# Designing a minibinder against a bacterial GAF domain

An arginine stood out at the binding site on the target, a GAF domain-containing protein from Bacillales. It formed hydrogen bonds along the backbone of a 66-residue minibinder, where a helix gave way to a loop and a strand. All structures and outcomes here were computed, with each design judged on its predicted interface and none measured in an assay.

Target sequence: MKNQPIYNYQREMDKLRTRFHFDFVSMALVQPAEDRFVLTWQYASGNINERYKRIVLHSGKGIAGMVFKTGKPMLIPNVNADIESRDLYNYPIIVAEQLKSLGAIPLWEGTRVMGVLLVGYRKENMLDHKAFASFQEGIGTEFGAFYAKEVSRP

Starting binder: EMTVEELFRELRRLVRRFMETGDRSLLPQILRVSDRLDELEGAEYAFAYVLKDGDGEEIVVFVPAD

Structure prediction before any mutation:
Amino acid sequence: MKNQPIYNYQREMDKLRTRFHFDFVSMALVQPAEDRFVLTWQYASGNINERYKRIVLHSGKGIAGMVFKTGKPMLIPNVNADIESRDLYNYPIIVAEQLKSLGAIPLWEGTRVMGVLLVGYRKENMLDHKAFASFQEGIGTEFGAFYAKEVSRP
Amino acid sequence: EMTVEELFRELRRLVRRFMETGDRSLLPQILRVSDRLDELEGAEYAFAYVLKDGDGEEIVVFVPAD
């Protein structure tokens, strides 16, 4: 009988939060639903309540759905400046966790996005372009069972 | 007792009415329904309303996909 490696995503969320001084870190995973996939936030560190657990997003919806659809990182350095108040309706994680600055990256399994890693602050402009680039370099190419960078096709 | 679906229907109705009228007397019931949904297994969220009362306090409520 073969033991599988156990990767503790909750511990890794806590480590990322400490290392980079984030207020909030969370990981969404792609899960099957009836006629398509959905993304749900499975791990979190620094959450201020349990509402993140109830968020269910389709491709193109919310932060996780947009990163899943595009395969591209997202960066919002200043929520108050970059998102109109009425448009916050579309971003339940931002509202639930009171984020003011955030970024999210795709997590790859082969050539498919199978997760999304979100990091953020409750103060504006804490995650600017330079800080986000440093985070992406610091996390490297692997995150548990995923790659934090798209695998190039030959 | 109301189901998750019935509670969300009521919440959407109350929120819509609040947004249309500004009637602050709706806020206690909005909060009660929202709080009940937070307690129920099976209540899932896709969107968030950020509502402001007359004092500028923010009230957030979460609703599912349509």
């Amino acid at each position: 009988m073969k033991n599988q490696p156990i990767y503790n995503y909750q511990r890794e969320m806590d480590k990322l939060r400490t290392r980079f001084h984030f207020d909030f870190v969370s990981m969404a995973l792609v899960q099957p639903a009836e006629d398509r996939f959905v993304l749900t936030w499975q791990y979190a560190s620094g959450n201020i309540n349990e509402r993140y657990k109830r968020i269910v997003l389709h491709s193109g919806k919310g932060i996780a759905g947009m990163v899943f659809k595009t395969g591209k990182p997202m960066l919002i350095p200043n929520v108050n400046a970059d998102i109109e108040s009425r448009d916050l309706y579309n971003y339940p994680i931002i509202v639930a966790e009171q984020l003011k600055s955030l970024g999210a990256i795709p997590l790859w399994e082969g050539t498919r996005v199978m997760g999304v890693l979100l990091v953020g602050y409750r103060k504006e402009n804490m995650l600017d372009h330079k800080a986000f680039a440093s985070f992406q370099e610091g996390i490297g190419t692997e995150f548990g069972a995923f790659y934090a960078k798209e695998v190039s096709r030959p | 007792e109301m189901t998750v679906e019935e509670l969300f229907r009521e919440l959407r109705r109350l929120v819509r009415r609040f947004m249309e009228t500004g009637d602050r007397s709706l806020l206690p019931q909005i909060l009660r329904v929202s709080d009940r949904l937070d307690e129920l297994e099976g209540a899932e969220y896709a969107f968030a309303y950020v509502l402001k009362d007359g004092d500028g306090e923010e009230i957030v409520v979460f609703v599912p996909a349509d």

That arginine, target R54, engaged binder D38, L40, A43 and Y45, while target R51 formed a salt bridge with binder D38. The binder's first strand made backbone hydrogen bonds with target R54, V56 and Y89. Binder A48, V50, V60 and F62 covered a nonpolar patch formed by target P92, V95 and A96.

Each candidate carried substitutions in the binder and was compared with the reference, the best design up to that point.

## R12K+L37V+D38F+A48S

R12K+L37V+D38F+A48S ranked far lower than the starting design, and could not be placed reliably on the target. D38F removed the charge that paired with target R51, while A48S brought a hydroxyl to nonpolar target P92 and V95. Either could have contributed.

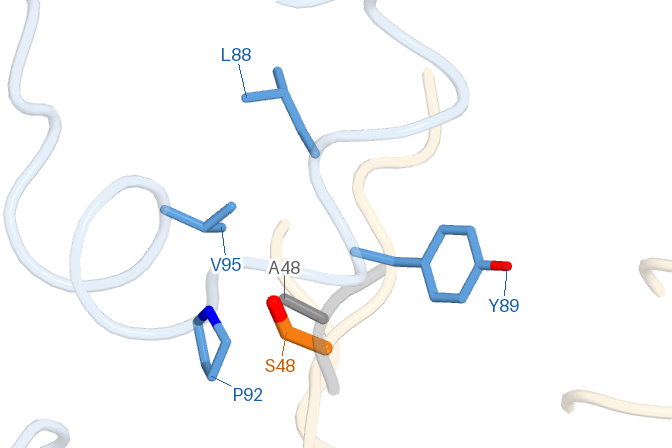
A48S near target Y89, P92 and V95, with the old side chain gray, the new one orange and target residues blue. Here and below, any dashes link polar atoms that lie close in one sampled model; the discussion ignores those that don't recur across predictions.

## D38Q+E44Q+F62Y

The calculation strongly disfavored D38Q+E44Q+F62Y, leaving its binding geometry uncertain. Glutamine could not preserve the salt bridge from binder D38 to target R51. F62Y added a polar group to a ring that had rested against target R51, P92, V95 and A96, where burying a hydroxyl may have been costly.

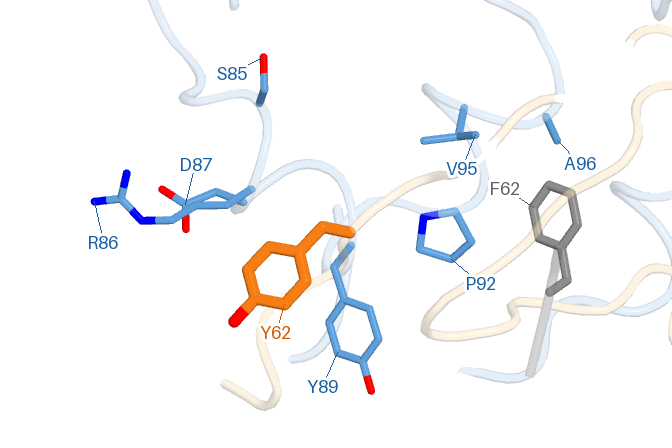
F62Y, laid onto the earlier design's pose, near target Y89, P92, V95 and A96.

## E41P+E44T+F47G

With E41P+E44T+F47G, the modelled interaction got stronger. Binder T44 kept the contact with target V56, and P41 grazed target R54. F47G gave up packing against target Y89, but binder V63 now lay against that tyrosine. Removing the phenyl ring may have made room, and proline may have steadied the loop, although neither was tested alone. This candidate became the reference.

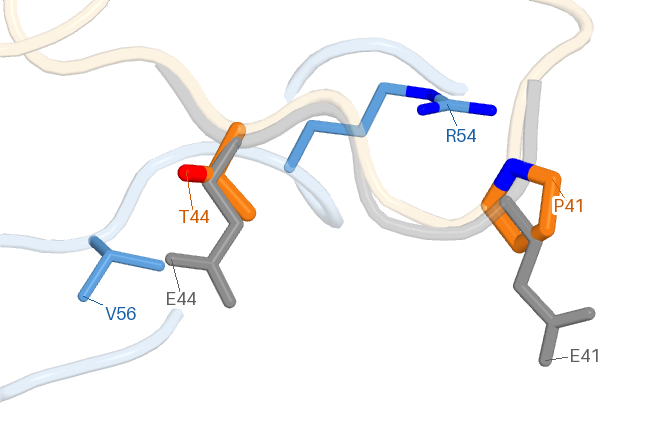
E44T and E41P beside target R54 and V56.

## S34E+L40W+Y45I+A46I

S34E+L40W+Y45I+A46I was far inferior by the score, and yielded no dependable complex. Binder Y45 had lain against target R51 and R54 while pairing with the target backbone. Losing its ring and enlarging the neighboring A46 may have disturbed that close approach.

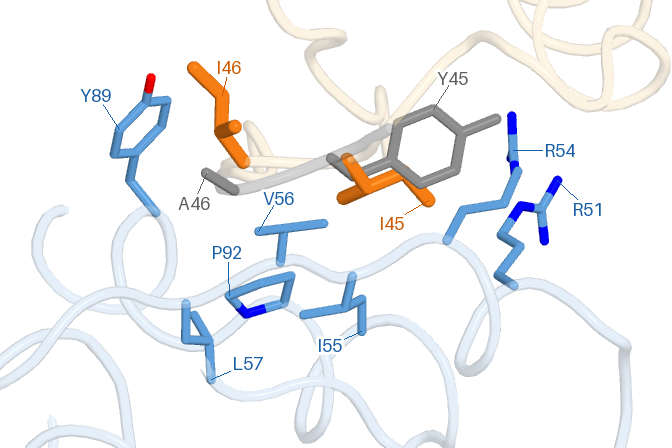
Y45I and A46I among target R51, R54, V56 and Y89.

## L40A+Y45F+V63M+D66K

The modelled interaction got much weaker with L40A+Y45F+V63M+D66K. The backbone hydrogen bonds at binder positions 40 and 45 survived, and M63 still met target Y89. However, packing was lost between binder position 45 and target R51, binder A48 and target P92, and binder V50 and target V95. This suggested a looser fit across the strands.

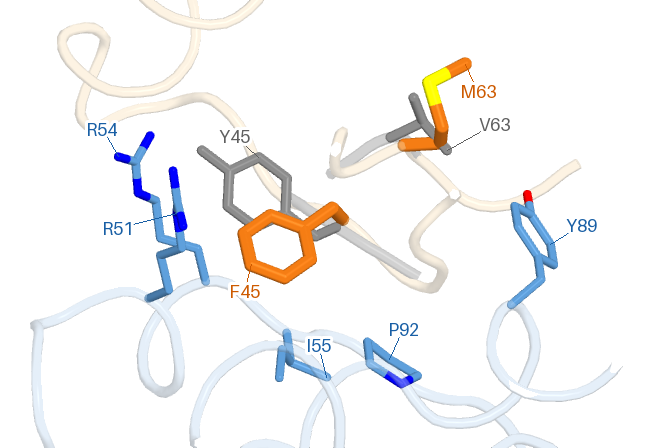
Y45F and V63M with target R51, R54 and Y89.

## L37M+G47E+A48Y+F62L

L37M+G47E+A48Y+F62L was computed to be highly unfavorable, with no trustworthy placement. Binder A48 had fitted against target P92 and V95 while bonding to the backbone of target Y89. Tyrosine was plausibly too large there, and F62L removed an aromatic face from the same patch.

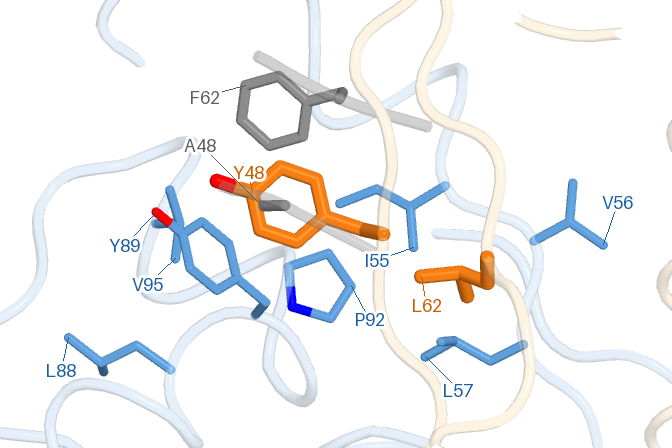
A48Y and F62L near target Y89, P92 and V95.

## S34N+D38N+A46K+Y49R

S34N+D38N+A46K+Y49R ranked far below the reference, and its position on the target was unresolved. D38N neutralized the partner of target R51, and Y49R replaced a ring that had contacted target Y89. The added positive charges may also have suited this arginine-bearing site poorly.

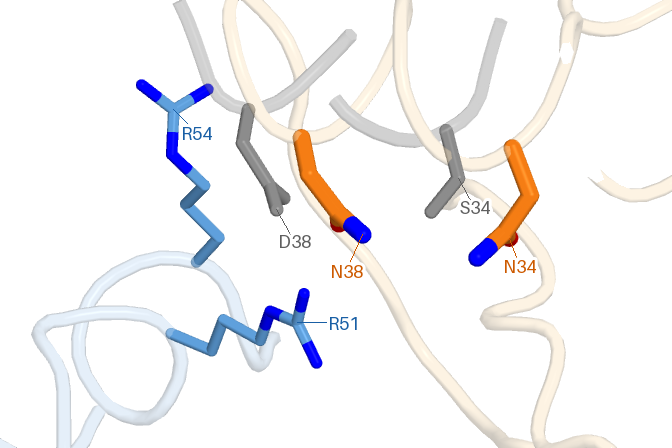
D38N and S34N beside target R51 and R54.

## S34F+L37V+P41H

The calculation disfavored S34F+L37V+P41H. Binder L37 had made a backbone hydrogen bond to target R54, whereas V37 only brushed it. H41 made no lasting contact, and F34 scarcely reached target R51. Valine, a poorer helix former than leucine, may have shifted the helix end. A new salt bridge from binder D38 to target R54 did not compensate.

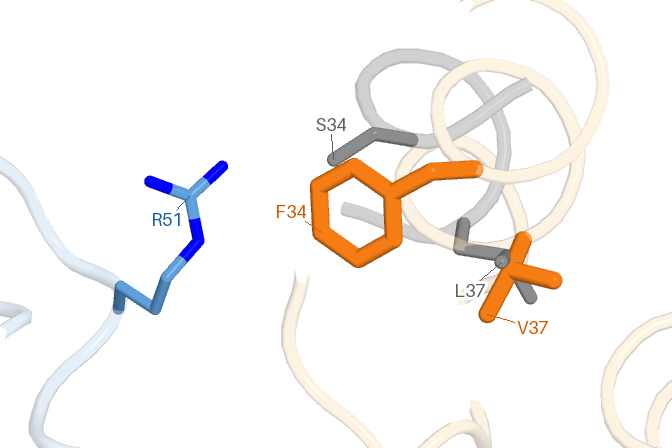
L37V and S34F near target R51.

## V4I+R24E

V4I+R24E ranked higher, and both substitutions were carried forward. Neither helical position made steady contact with the target before or after, and binder Y45 lost its packing against target R51. The contacts therefore did not explain the gain.

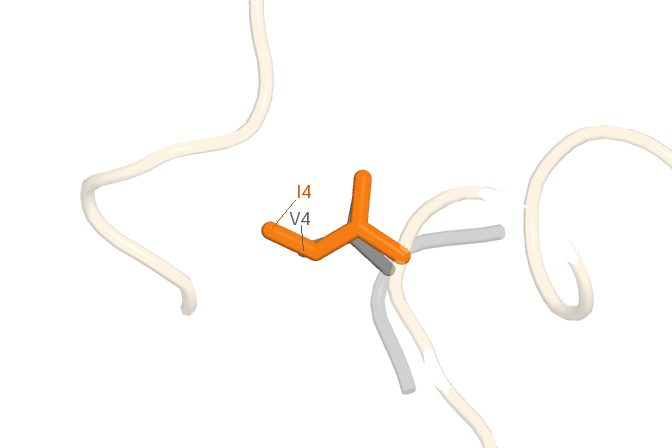
V4I, with no target residue close enough to be drawn.

## E39W+T44F+A48D+F62V

By the score, E39W+T44F+A48D+F62V was greatly inferior, and no convincing arrangement emerged. A48D put a charge where a methyl group had met target P92 and V95, and F62V shortened the side chain covering that patch. Stripping water from a carboxylate without supplying a partner is costly, which offered one explanation.

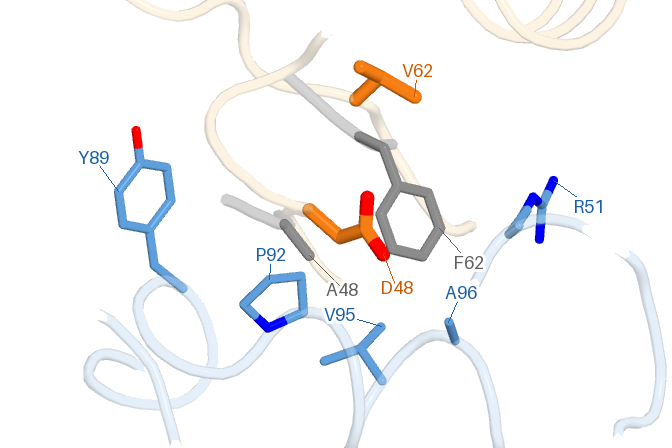
A48D and F62V, laid onto the earlier design's pose, near target P92, V95 and A96.

## L37W+P41S+G47F+F62H

L37W+P41S+G47F+F62H was heavily disfavored by the calculation, which could not settle on a binding mode. Histidine kept a ring at binder position 62, but perhaps one too polar for target P92, V95 and A96. The candidate also discarded P41 and G47, both part of an earlier gain.

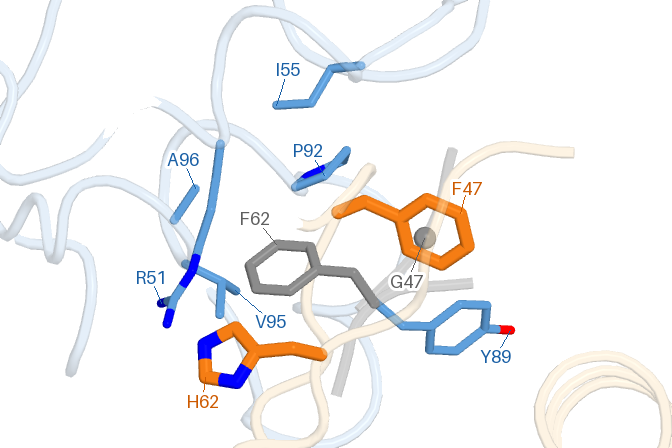
F62H and G47F with target R51, Y89, P92 and V95.

## A43E+Y45L

A43E+Y45L ranked much lower, and its docking was unreliable. Binder A43 had hydrogen-bonded to target R54, and Y45 to target R54 and V56, through their backbones. Such bonds still depend on how side chains fit, and leucine may have been a poor replacement for a flat ring against the arginine.

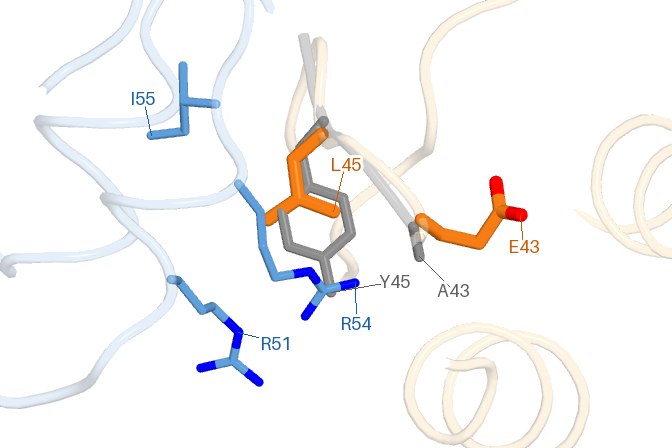
Y45L and A43E beside target R51, R54 and I55.

## L37D+D38Q+P41E+F62Q

The computed effect of L37D+D38Q+P41E+F62Q was very unfavorable, with no well-defined complex. The candidate lost both the acid facing target R51 and the phenyl ring over the nonpolar patch. New acids at binder positions 37 and 41 did not rescue it.

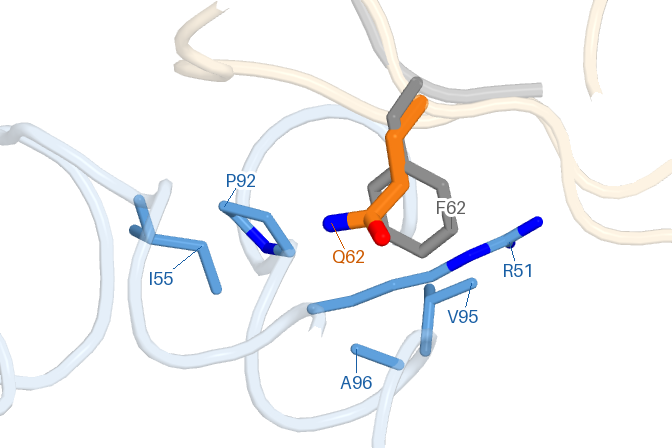
F62Q among target R51, P92, V95 and A96.

## D38E+P64S+A65E+D66E

D38E+P64S+A65E+D66E was superior by the score and became the reference. Binder E38 retained the salt bridge to target R51 and the backbone hydrogen bond to target R54. E65 gained a hydrogen bond to target H58, where alanine had made no steady contact, and binder Y45 regained packing against target R51 and I55. Positions 64 and 66 still only skimmed target Y89. Glutamate's reach may have helped, but no single substitution could be credited.

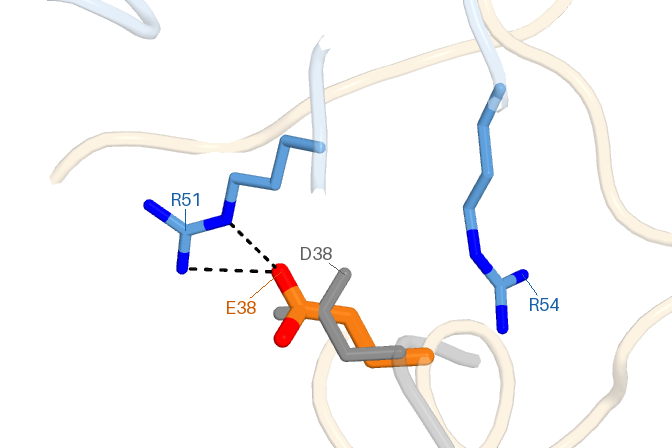
D38E beside target R51 and R54.

## L40W+Y45Q+A48D+S64W

L40W+Y45Q+A48D+S64W made the modelled interaction far weaker, and the binder sat differently on the target. Binder W40 and Q45 had no steady contacts, and D48 lay away from the nonpolar patch, just touching target H58 and K61. A backbone hydrogen bond between binder W64 and target Y89 apparently could not replace the original strand pairing.

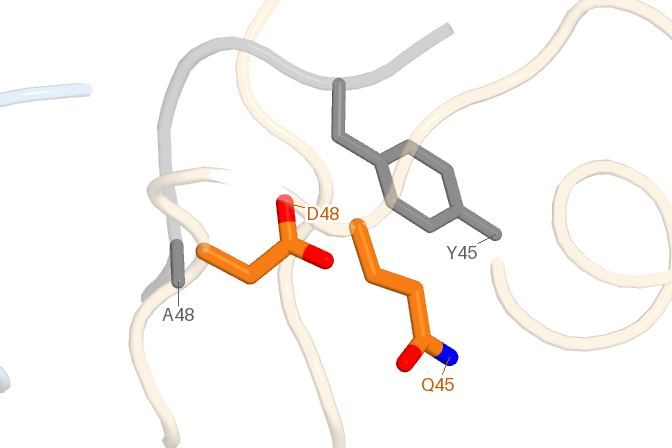
A48D and Y45Q, with the old binder laid onto the new pose and no target residue near enough to draw.

## F18Y+L40K

F18Y+L40K ranked about level with the reference, which was retained. Binder position 18 stayed out of the interface, and K40 kept leucine's backbone hydrogen bond to target R54. A contact made through the main chain plausibly left room for this change of side chain.

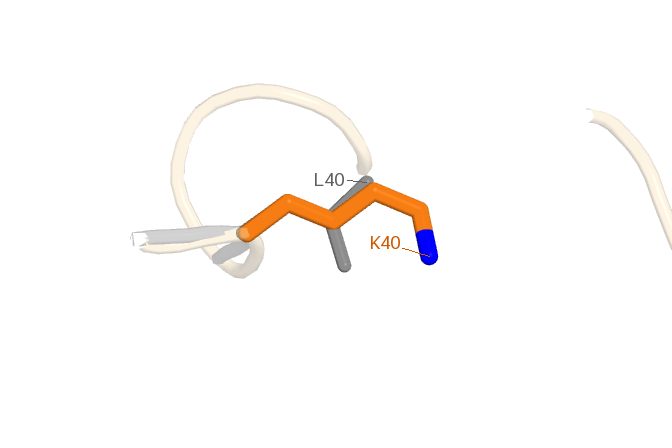
L40K, with no target residue within drawing distance.

## L40A+P41I+E65K

The calculation ranked L40A+P41I+E65K far lower and gave it no secure placement. E65K replaced the partner of target H58 with a positive charge, while P41I removed proline's restraint on the loop beside target R54. Either change, or the smaller side chain at position 40, might have been responsible.

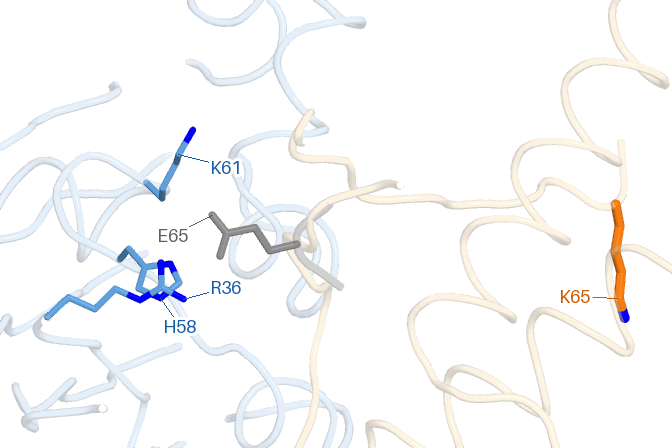
E65K, laid onto the earlier design's pose, near target R36, H58 and K61.

## L40K+E57N+I59L

L40K+E57N+I59L was computed to be roughly neutral and was not adopted. Binder K40 again preserved the hydrogen bond to target R54. Positions 57 and 59, on the binder's second strand, had no lasting target contact before or after.

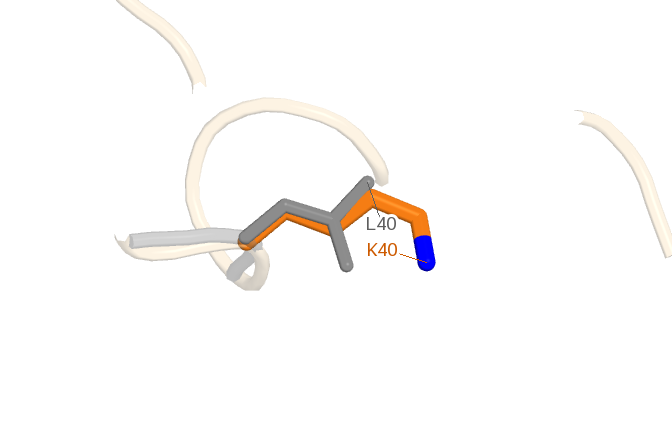
L40K, with no target residue close enough to appear.

## E38Y+Y45Q+A48Y+Y49V

E38Y+Y45Q+A48Y+Y49V proved far inferior by the score, with no credible bound arrangement. It removed the acid paired with target R51, replaced the rings lying against target R54 and Y89, and enlarged binder A48. Several supports were probably lost together.

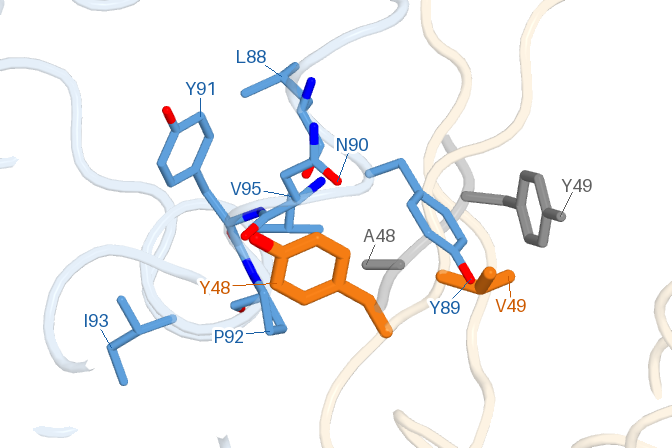
A48Y and Y49V, laid onto the earlier design's pose, near target Y89, P92 and V95.

## V4I+R24E+D38E+E41P+E44T+F47G+P64S+A65E+D66E

The best design combined E41P+E44T+F47G, V4I+R24E and D38E+P64S+A65E+D66E. It ranked far higher than the start, and its interface was predicted with confidence.

Final binder: EMTIEELFRELRRLVRRFMETGDESLLPQILRVSDRLEELPGATYAGAYVLKDGDGEEIVVFVSEE

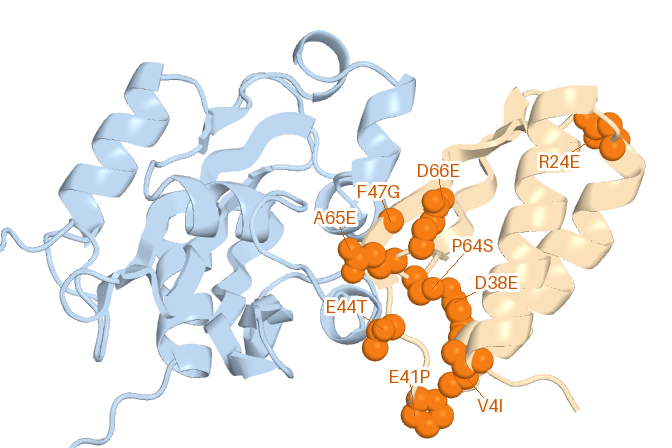
The final complex, with the target pale blue, the binder pale orange and side chains that differ from the start as orange spheres.

## What the predictions favored

The predictions favored a binder whose backbone engaged target R54 at positions 37, 38, 40 and 43, and paired with the target backbone at positions 45 and 48. On that framework, they favored an acid at 38 for target R51, tyrosine at 45 against target R51, R54 and I55, and a small alanine at 48. Phenylalanine at 62, with valines at 50 and 60, covered the nonpolar patch, while binder Y49 and V63 met target Y89. Binder P41, T44 and G47 belonged to one favorable set, and E65, facing target H58, to another.

The changes to avoid were those that recurred in disfavored candidates: neutralizing position 38, replacing Y45 or F62 even with similar rings, and making position 48 polar or bulky. Position 40 tolerated lysine, whereas alanine and tryptophan appeared there only in much lower-ranked candidates. Because substitutions always came in groups, these preferences remained inferences about predicted binding.